A loop lysine stands out at this site on a SWIM-type domain-containing protein from Eubacteriales: the heavy chain of the starting antibody Fv packs around it and hydrogen bonds to both its side chain and its backbone. All structures and binding changes here come from a computational model of each variant's interface, not from measurement.

Target: MLRKLLGKVEAGRFGRALAGLQAGWQWEVRHRVFVARGVELRGKVKYSSKVYSVSISPKGASCSCDDFINRGVLCMHIAFVAMAELSHEAAERSAHRQVQEVRAGQ

Starting design: VH: EVKLEESGGGLVQPGGSMKLSCVASRFKLENIWVNWVRQSPEKGLEWVAQIDSEFNDYATHYAESVKGRFTISRDDSKSSVYLQMNNLRAEDTGIYYCTGGNFINWGQGTLVTVSA VL: DIVMTQAAPSVPVTPGESVSISCRSSKSLLYNNRKKYLYWFLQRPGQSPQLLIYRDDTRLSGVPDRFSGSGSGTAFTLRISRVEAEDVGVYYCMQELEDSLTFGAGTKLELK

That lysine is target Lys59. Numbering runs sequentially along each chain rather than following an antibody scheme. Each variant is built on and compared with the baseline, the best design so far.

## Heavy R26K and F27P, light R34W

Heavy Arg26 grazes target Asn70 and Arg71, while heavy Phe27 rests against both and Gly72. Light Arg34 lies against target Arg30 and hydrogen bonds to its backbone. The variant's predicted affinity sinks below the baseline. No reliable pose emerges, so the loss cannot be traced to one edit.

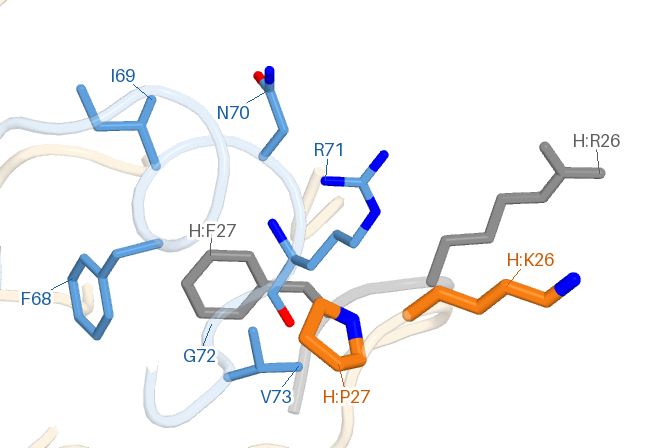
Heavy F27P and R26K overlaid on the baseline pose near target Asn70, Arg71 and Gly72, with old side chains gray, new ones orange and target residues blue. Here and below, any dashes link polar atoms that lie close in one sampled model; the text counts only contacts that most of the models share.

## Heavy N31Q and N102S

Heavy Asn31 shares a backbone hydrogen bond with target Ala61 and touches Leu74; heavy Asn102 only brushes target Ser55 and Ser62. The predicted effect on binding is a reduction. The complex is too uncertain to show whether lengthening one side chain or shortening the other is responsible.

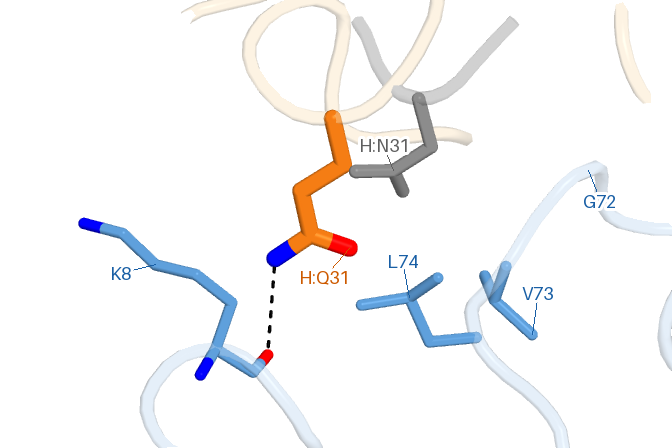
Heavy N31Q beside target Lys8, Val73 and Leu74.

## Light D56E

Light Asp56 has no consistent target contact in the baseline. In the model, D56E appears to impair binding. The edit keeps the charge and adds only a methylene, but it yields no dependable pose, and the contacts do not explain the loss.

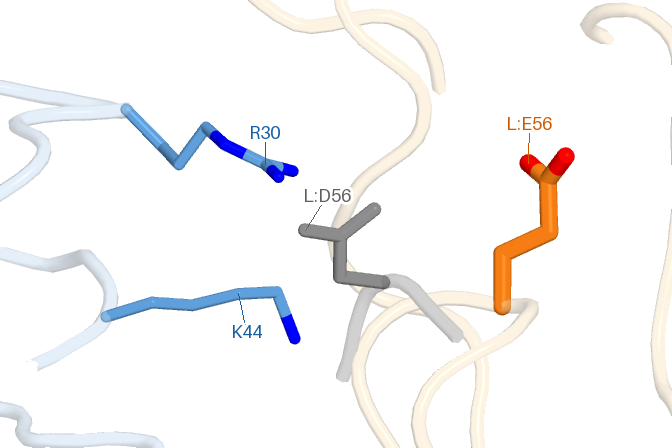
Light D56E overlaid on the baseline pose near target Arg30 and Lys44.

## Heavy K28S

Consider heavy K28S, which replaces a lysine that touches target Val73 and pairs backbone to backbone with Arg71. It improves predicted binding and joins the baseline. Serine keeps the backbone bond and gives up the Val73 contact, suggesting that the main chain matters most here. Removing a positive charge near target Arg71 may also help.

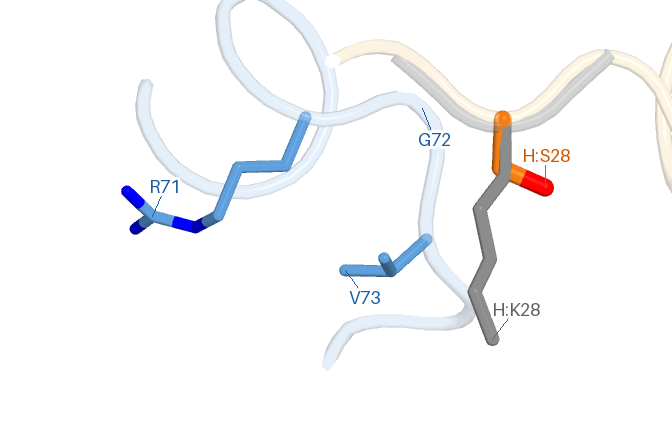
Heavy K28S beside target Arg71, Gly72 and Val73.

## Heavy F55I, light Y31I and L60H

Heavy Phe55 sits against target Lys4, Leu5, Lys8 and Pro58. Light Tyr31 meets target His31, and light Leu60 meets target Ser64 and Ile69. With these edits, the modelled association deteriorates sharply. The Fv cannot be placed with confidence, plausibly because separate packing patches are disturbed at once.

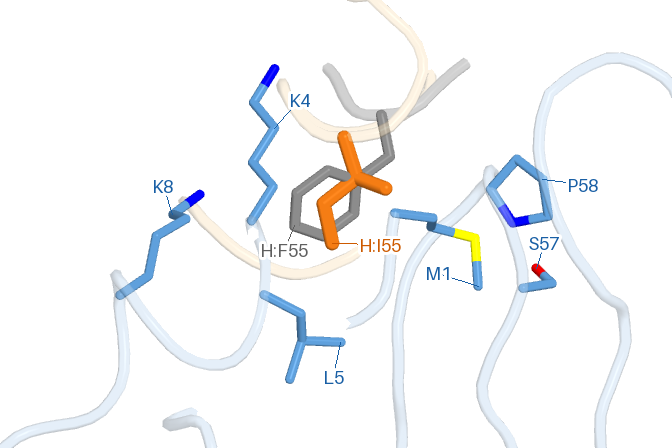
Heavy F55I beside target Lys4, Leu5, Lys8 and Pro58.

## Heavy F55W, light K35A and Y37Q

Heavy Phe55 starts from those same contacts. Light Lys35 skims target Arg30 and Arg42, and light Tyr37 packs against and hydrogen bonds to Arg42. The variant's predicted affinity rises above the baseline, and all three edits carry forward.

Heavy Trp55 keeps target Leu5 and reaches Gly60, Ala61 and Leu74, while the new light side chains make only glancing contact. Light Arg34 gains hydrogen bonds with target Val29 and Arg30, though bonds to target Lys8 and Ser53 vanish elsewhere. The larger ring may cover its nonpolar patch better, but its contribution is not isolated.

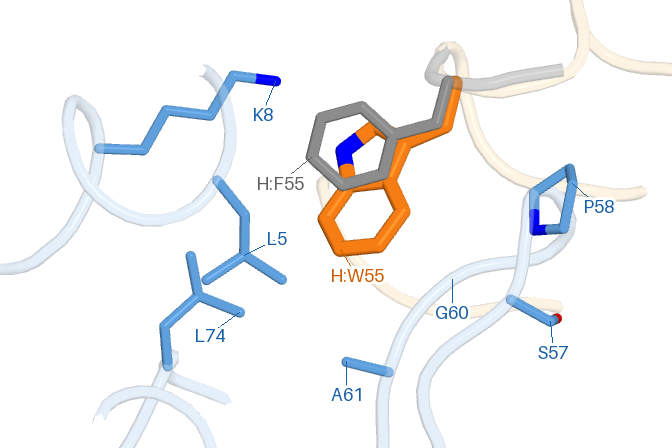
Heavy F55W among target Leu5, Gly60, Ala61 and Leu74.

## Heavy I32V and W55F

Heavy Ile32 leans on target Phe68, and heavy Trp55 covers the patch around target Leu5 and Leu74. The computed effect of shrinking both is weaker binding. Heavy Val32 still reaches Phe68, but heavy Phe55 shifts to target Met1, Lys4 and Pro58. This supports a preference for tryptophan, although the valine may share the cost.

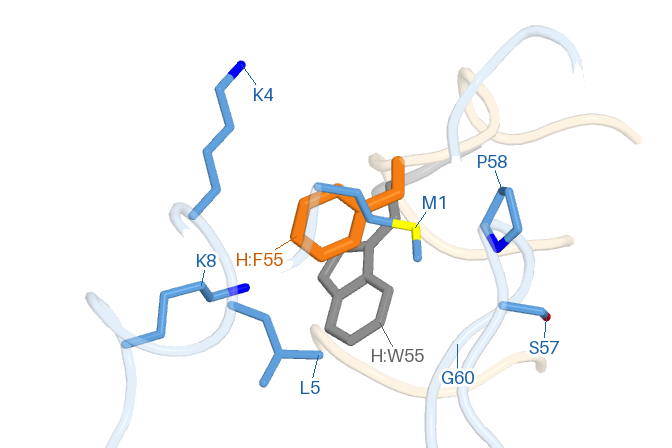
Heavy W55F beside target Met1, Lys4, Leu5 and Pro58.

## Heavy W33Y

Heavy Trp33 lies along the target from Lys59 to Ser62. W33Y is predicted to impair binding. Tyrosine retains only Lys59, and the light chain loses polar links to target Val29 and Arg30. The broad indole probably spans this run of mostly small residues better than a single ring can.

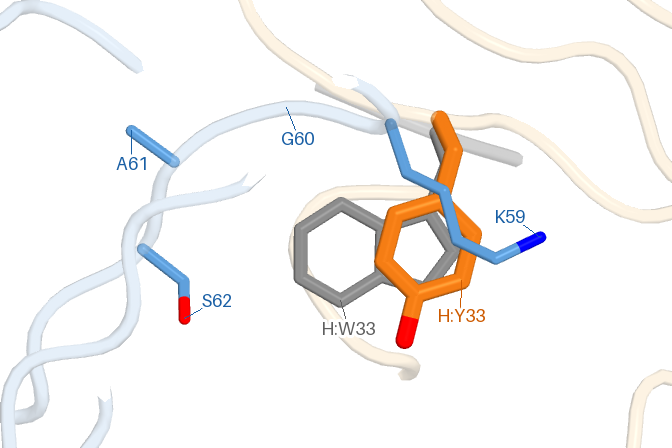
Heavy W33Y along target Lys59, Gly60, Ala61 and Ser62.

## Heavy G101E

Consider heavy G101E, at a glycine in faint contact with target Ser62 and Phe68. It greatly worsens predicted binding, leaving no trustworthy pose. A long, charged side chain is probably hard to accommodate so close to the target's strand and aromatic ring.

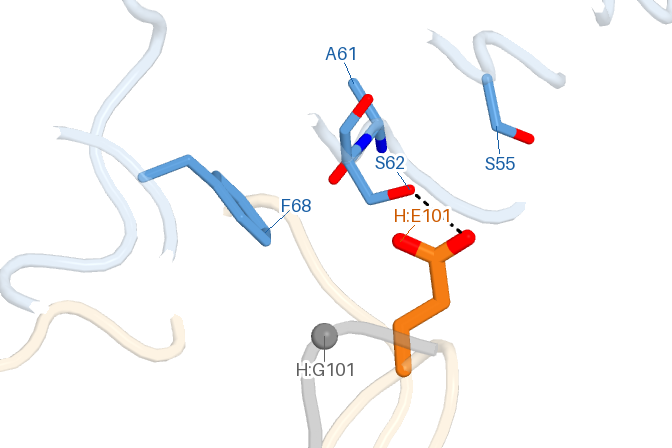
Heavy G101E near target Ser62 and Phe68.

## Heavy G101E and N102G, light K36L

All three original residues make marginal contact: heavy Gly101 with target Ser62 and Phe68, heavy Asn102 with target Ser55 and Ser62, and light Lys36 with target Arg42. With these edits, the modelled association deteriorates.

Heavy Glu101 now lies along target Gly60 to Ser62 and bonds to the Ala61 backbone, while heavy Trp33 loses that same stretch. Light Leu36 makes no lasting contact. The neighbouring glycine may make room for the glutamate, which seems to gain its place at the tryptophan's expense.

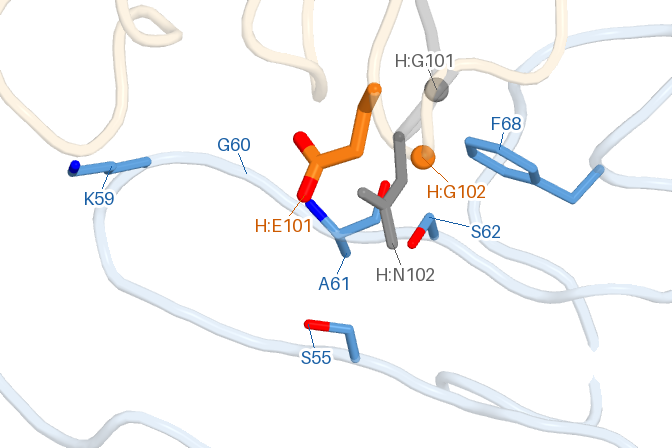
Heavy G101E and N102G beside target Gly60, Ala61 and Ser62.

## Heavy N56Y

Heavy Asn56 hydrogen bonds to target Arg37 and rests on Pro58, with which it shares a backbone bond. The N56Y variant's predicted affinity sinks far below the baseline. The model settles on no clear pose; a bulky ring probably fits poorly where a compact amide meets the arginine.

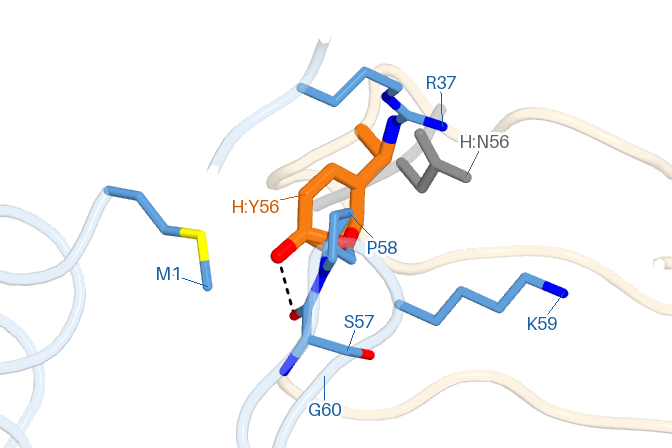
Heavy N56Y near target Arg37 and Pro58.

## Heavy N102D

Heavy Asn102 only brushes target Ser55 and Ser62. The predicted effect of N102D on binding is an improvement, and the edit is kept. Aspartate settles against target Ser62 and hydrogen bonds to it. A carboxylate of nearly the same size as the amide is probably a better acceptor for the serine hydroxyl.

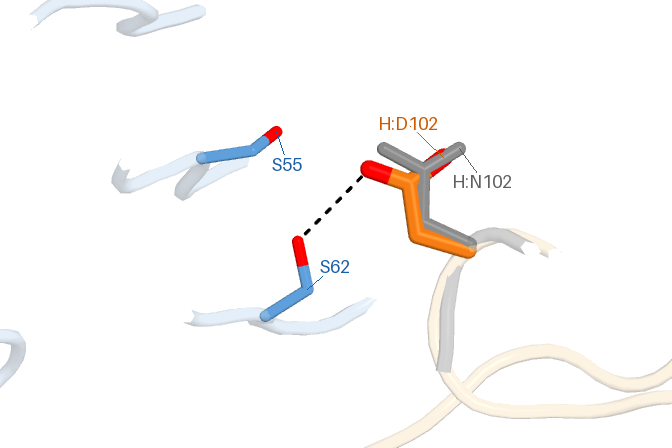
Heavy N102D beside target Ser55 and Ser62.

## Heavy N56L and D102E, light D56F

Heavy Asn56 bonds to target Arg37 and Pro58, and heavy Asp102 to target Ser62. In this baseline, light Asp56 forms a salt bridge with target Arg30 and a backbone hydrogen bond to Lys44. Together the edits appear to impair modelled binding severely.

All those polar links disappear. Heavy Leu56 still touches target Arg37, Pro58 and Lys59, heavy Glu102 scarcely reaches Ser62, and light Phe56 has no stable partner. Packing alone seems a poor substitute, though the loss cannot be divided among the edits.

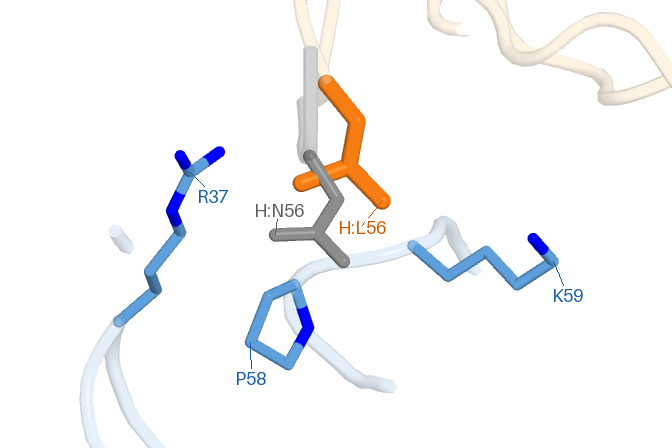
Heavy N56L beside target Arg37, Pro58 and Lys59.

## Heavy F27Y and D52W

Consider heavy F27Y and D52W, where Phe27 covers target Ile69 to Gly72 and Asp52 touches target Lys59. The pair improves predicted binding and enters the baseline.

Heavy Tyr27 keeps target Asn70 to Gly72, and heavy Trp52 covers Pro58 as well as Lys59. Light Glu96 gains a salt bridge to Lys59, while heavy Asn56 loses its backbone bond to Pro58. Wider packing and the new charge pair may explain the gain, but neither edit is tested alone.

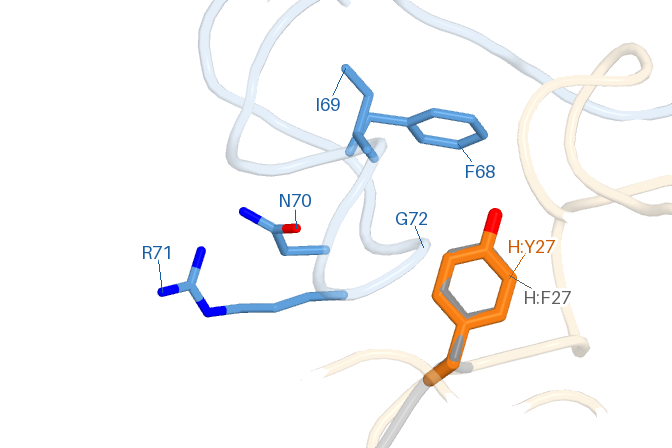
Heavy F27Y beside target Ile69, Asn70, Arg71 and Gly72.

## Heavy Y27F, W52D and G101P

Heavy Tyr27 and Trp52, with the contacts just described, revert, and proline replaces heavy Gly101, which grazes target Ser62 and Phe68. With these edits, the predicted association seems to hold, and the baseline stays.

Heavy Pro101 packs against Ser62 and Phe68, and heavy Asn56 regains its backbone bond, while heavy Trp33 and Asp102 lose packing with target Ser62. The compact, nonpolar proline may offset the cost of the reversions.

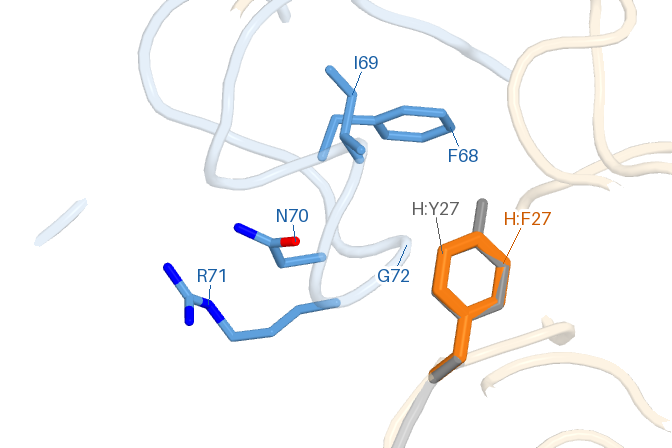
Heavy Y27F beside target Asn70, Arg71 and Gly72.

## What the predictions favor

The best design carries heavy F27Y, K28S, D52W, F55W and N102D with light K35A and Y37Q. Its modelled interface is confident, and its predicted binding is far better than the starting design's.

Final design: VH: EVKLEESGGGLVQPGGSMKLSCVASRYSLENIWVNWVRQSPEKGLEWVAQIWSEWNDYATHYAESVKGRFTISRDDSKSSVYLQMNNLRAEDTGIYYCTGGDFINWGQGTLVTVSA VL: DIVMTQAAPSVPVTPGESVSISCRSSKSLLYNNRAKQLYWFLQRPGQSPQLLIYRDDTRLSGVPDRFSGSGSGTAFTLRISRVEAEDVGVYYCMQELEDSLTFGAGTKLELK

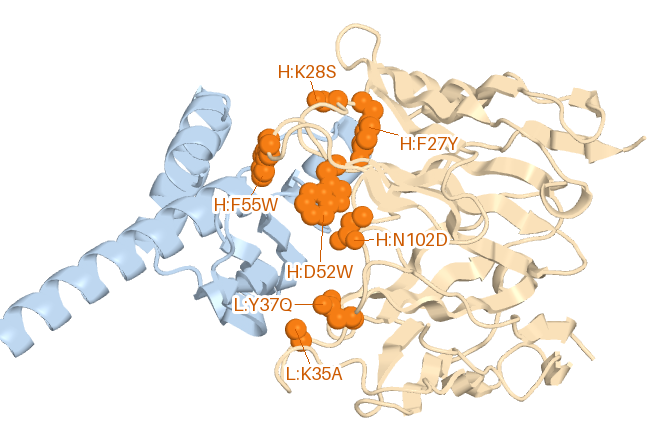
The whole final complex, with the target pale blue, the binder pale orange and side chains that differ from the start as orange spheres.

The predictions favor broad aromatic cover of the target from Pro58 to Ser62. Tryptophan is best supported at heavy 33; at heavy 52 and 55 the evidence comes from combined edits. Short polar residues suit the neighbouring sites: heavy Asn56 for target Arg37 and heavy Asp102 for target Ser62. Near target Arg71, the better designs have an aromatic ring at heavy 27 and serine at heavy 28. Acidic light residues meet the basic ones on the target, Asp56 pairing with Arg30 and Arg42, and Glu96 with Lys59.

Heavy 101 accepts glycine or proline. The predictions disfavor glutamate there or at light 56, tyrosine at heavy 33 or 56, and combinations that trade short hydrogen-bonding side chains for longer or greasier ones.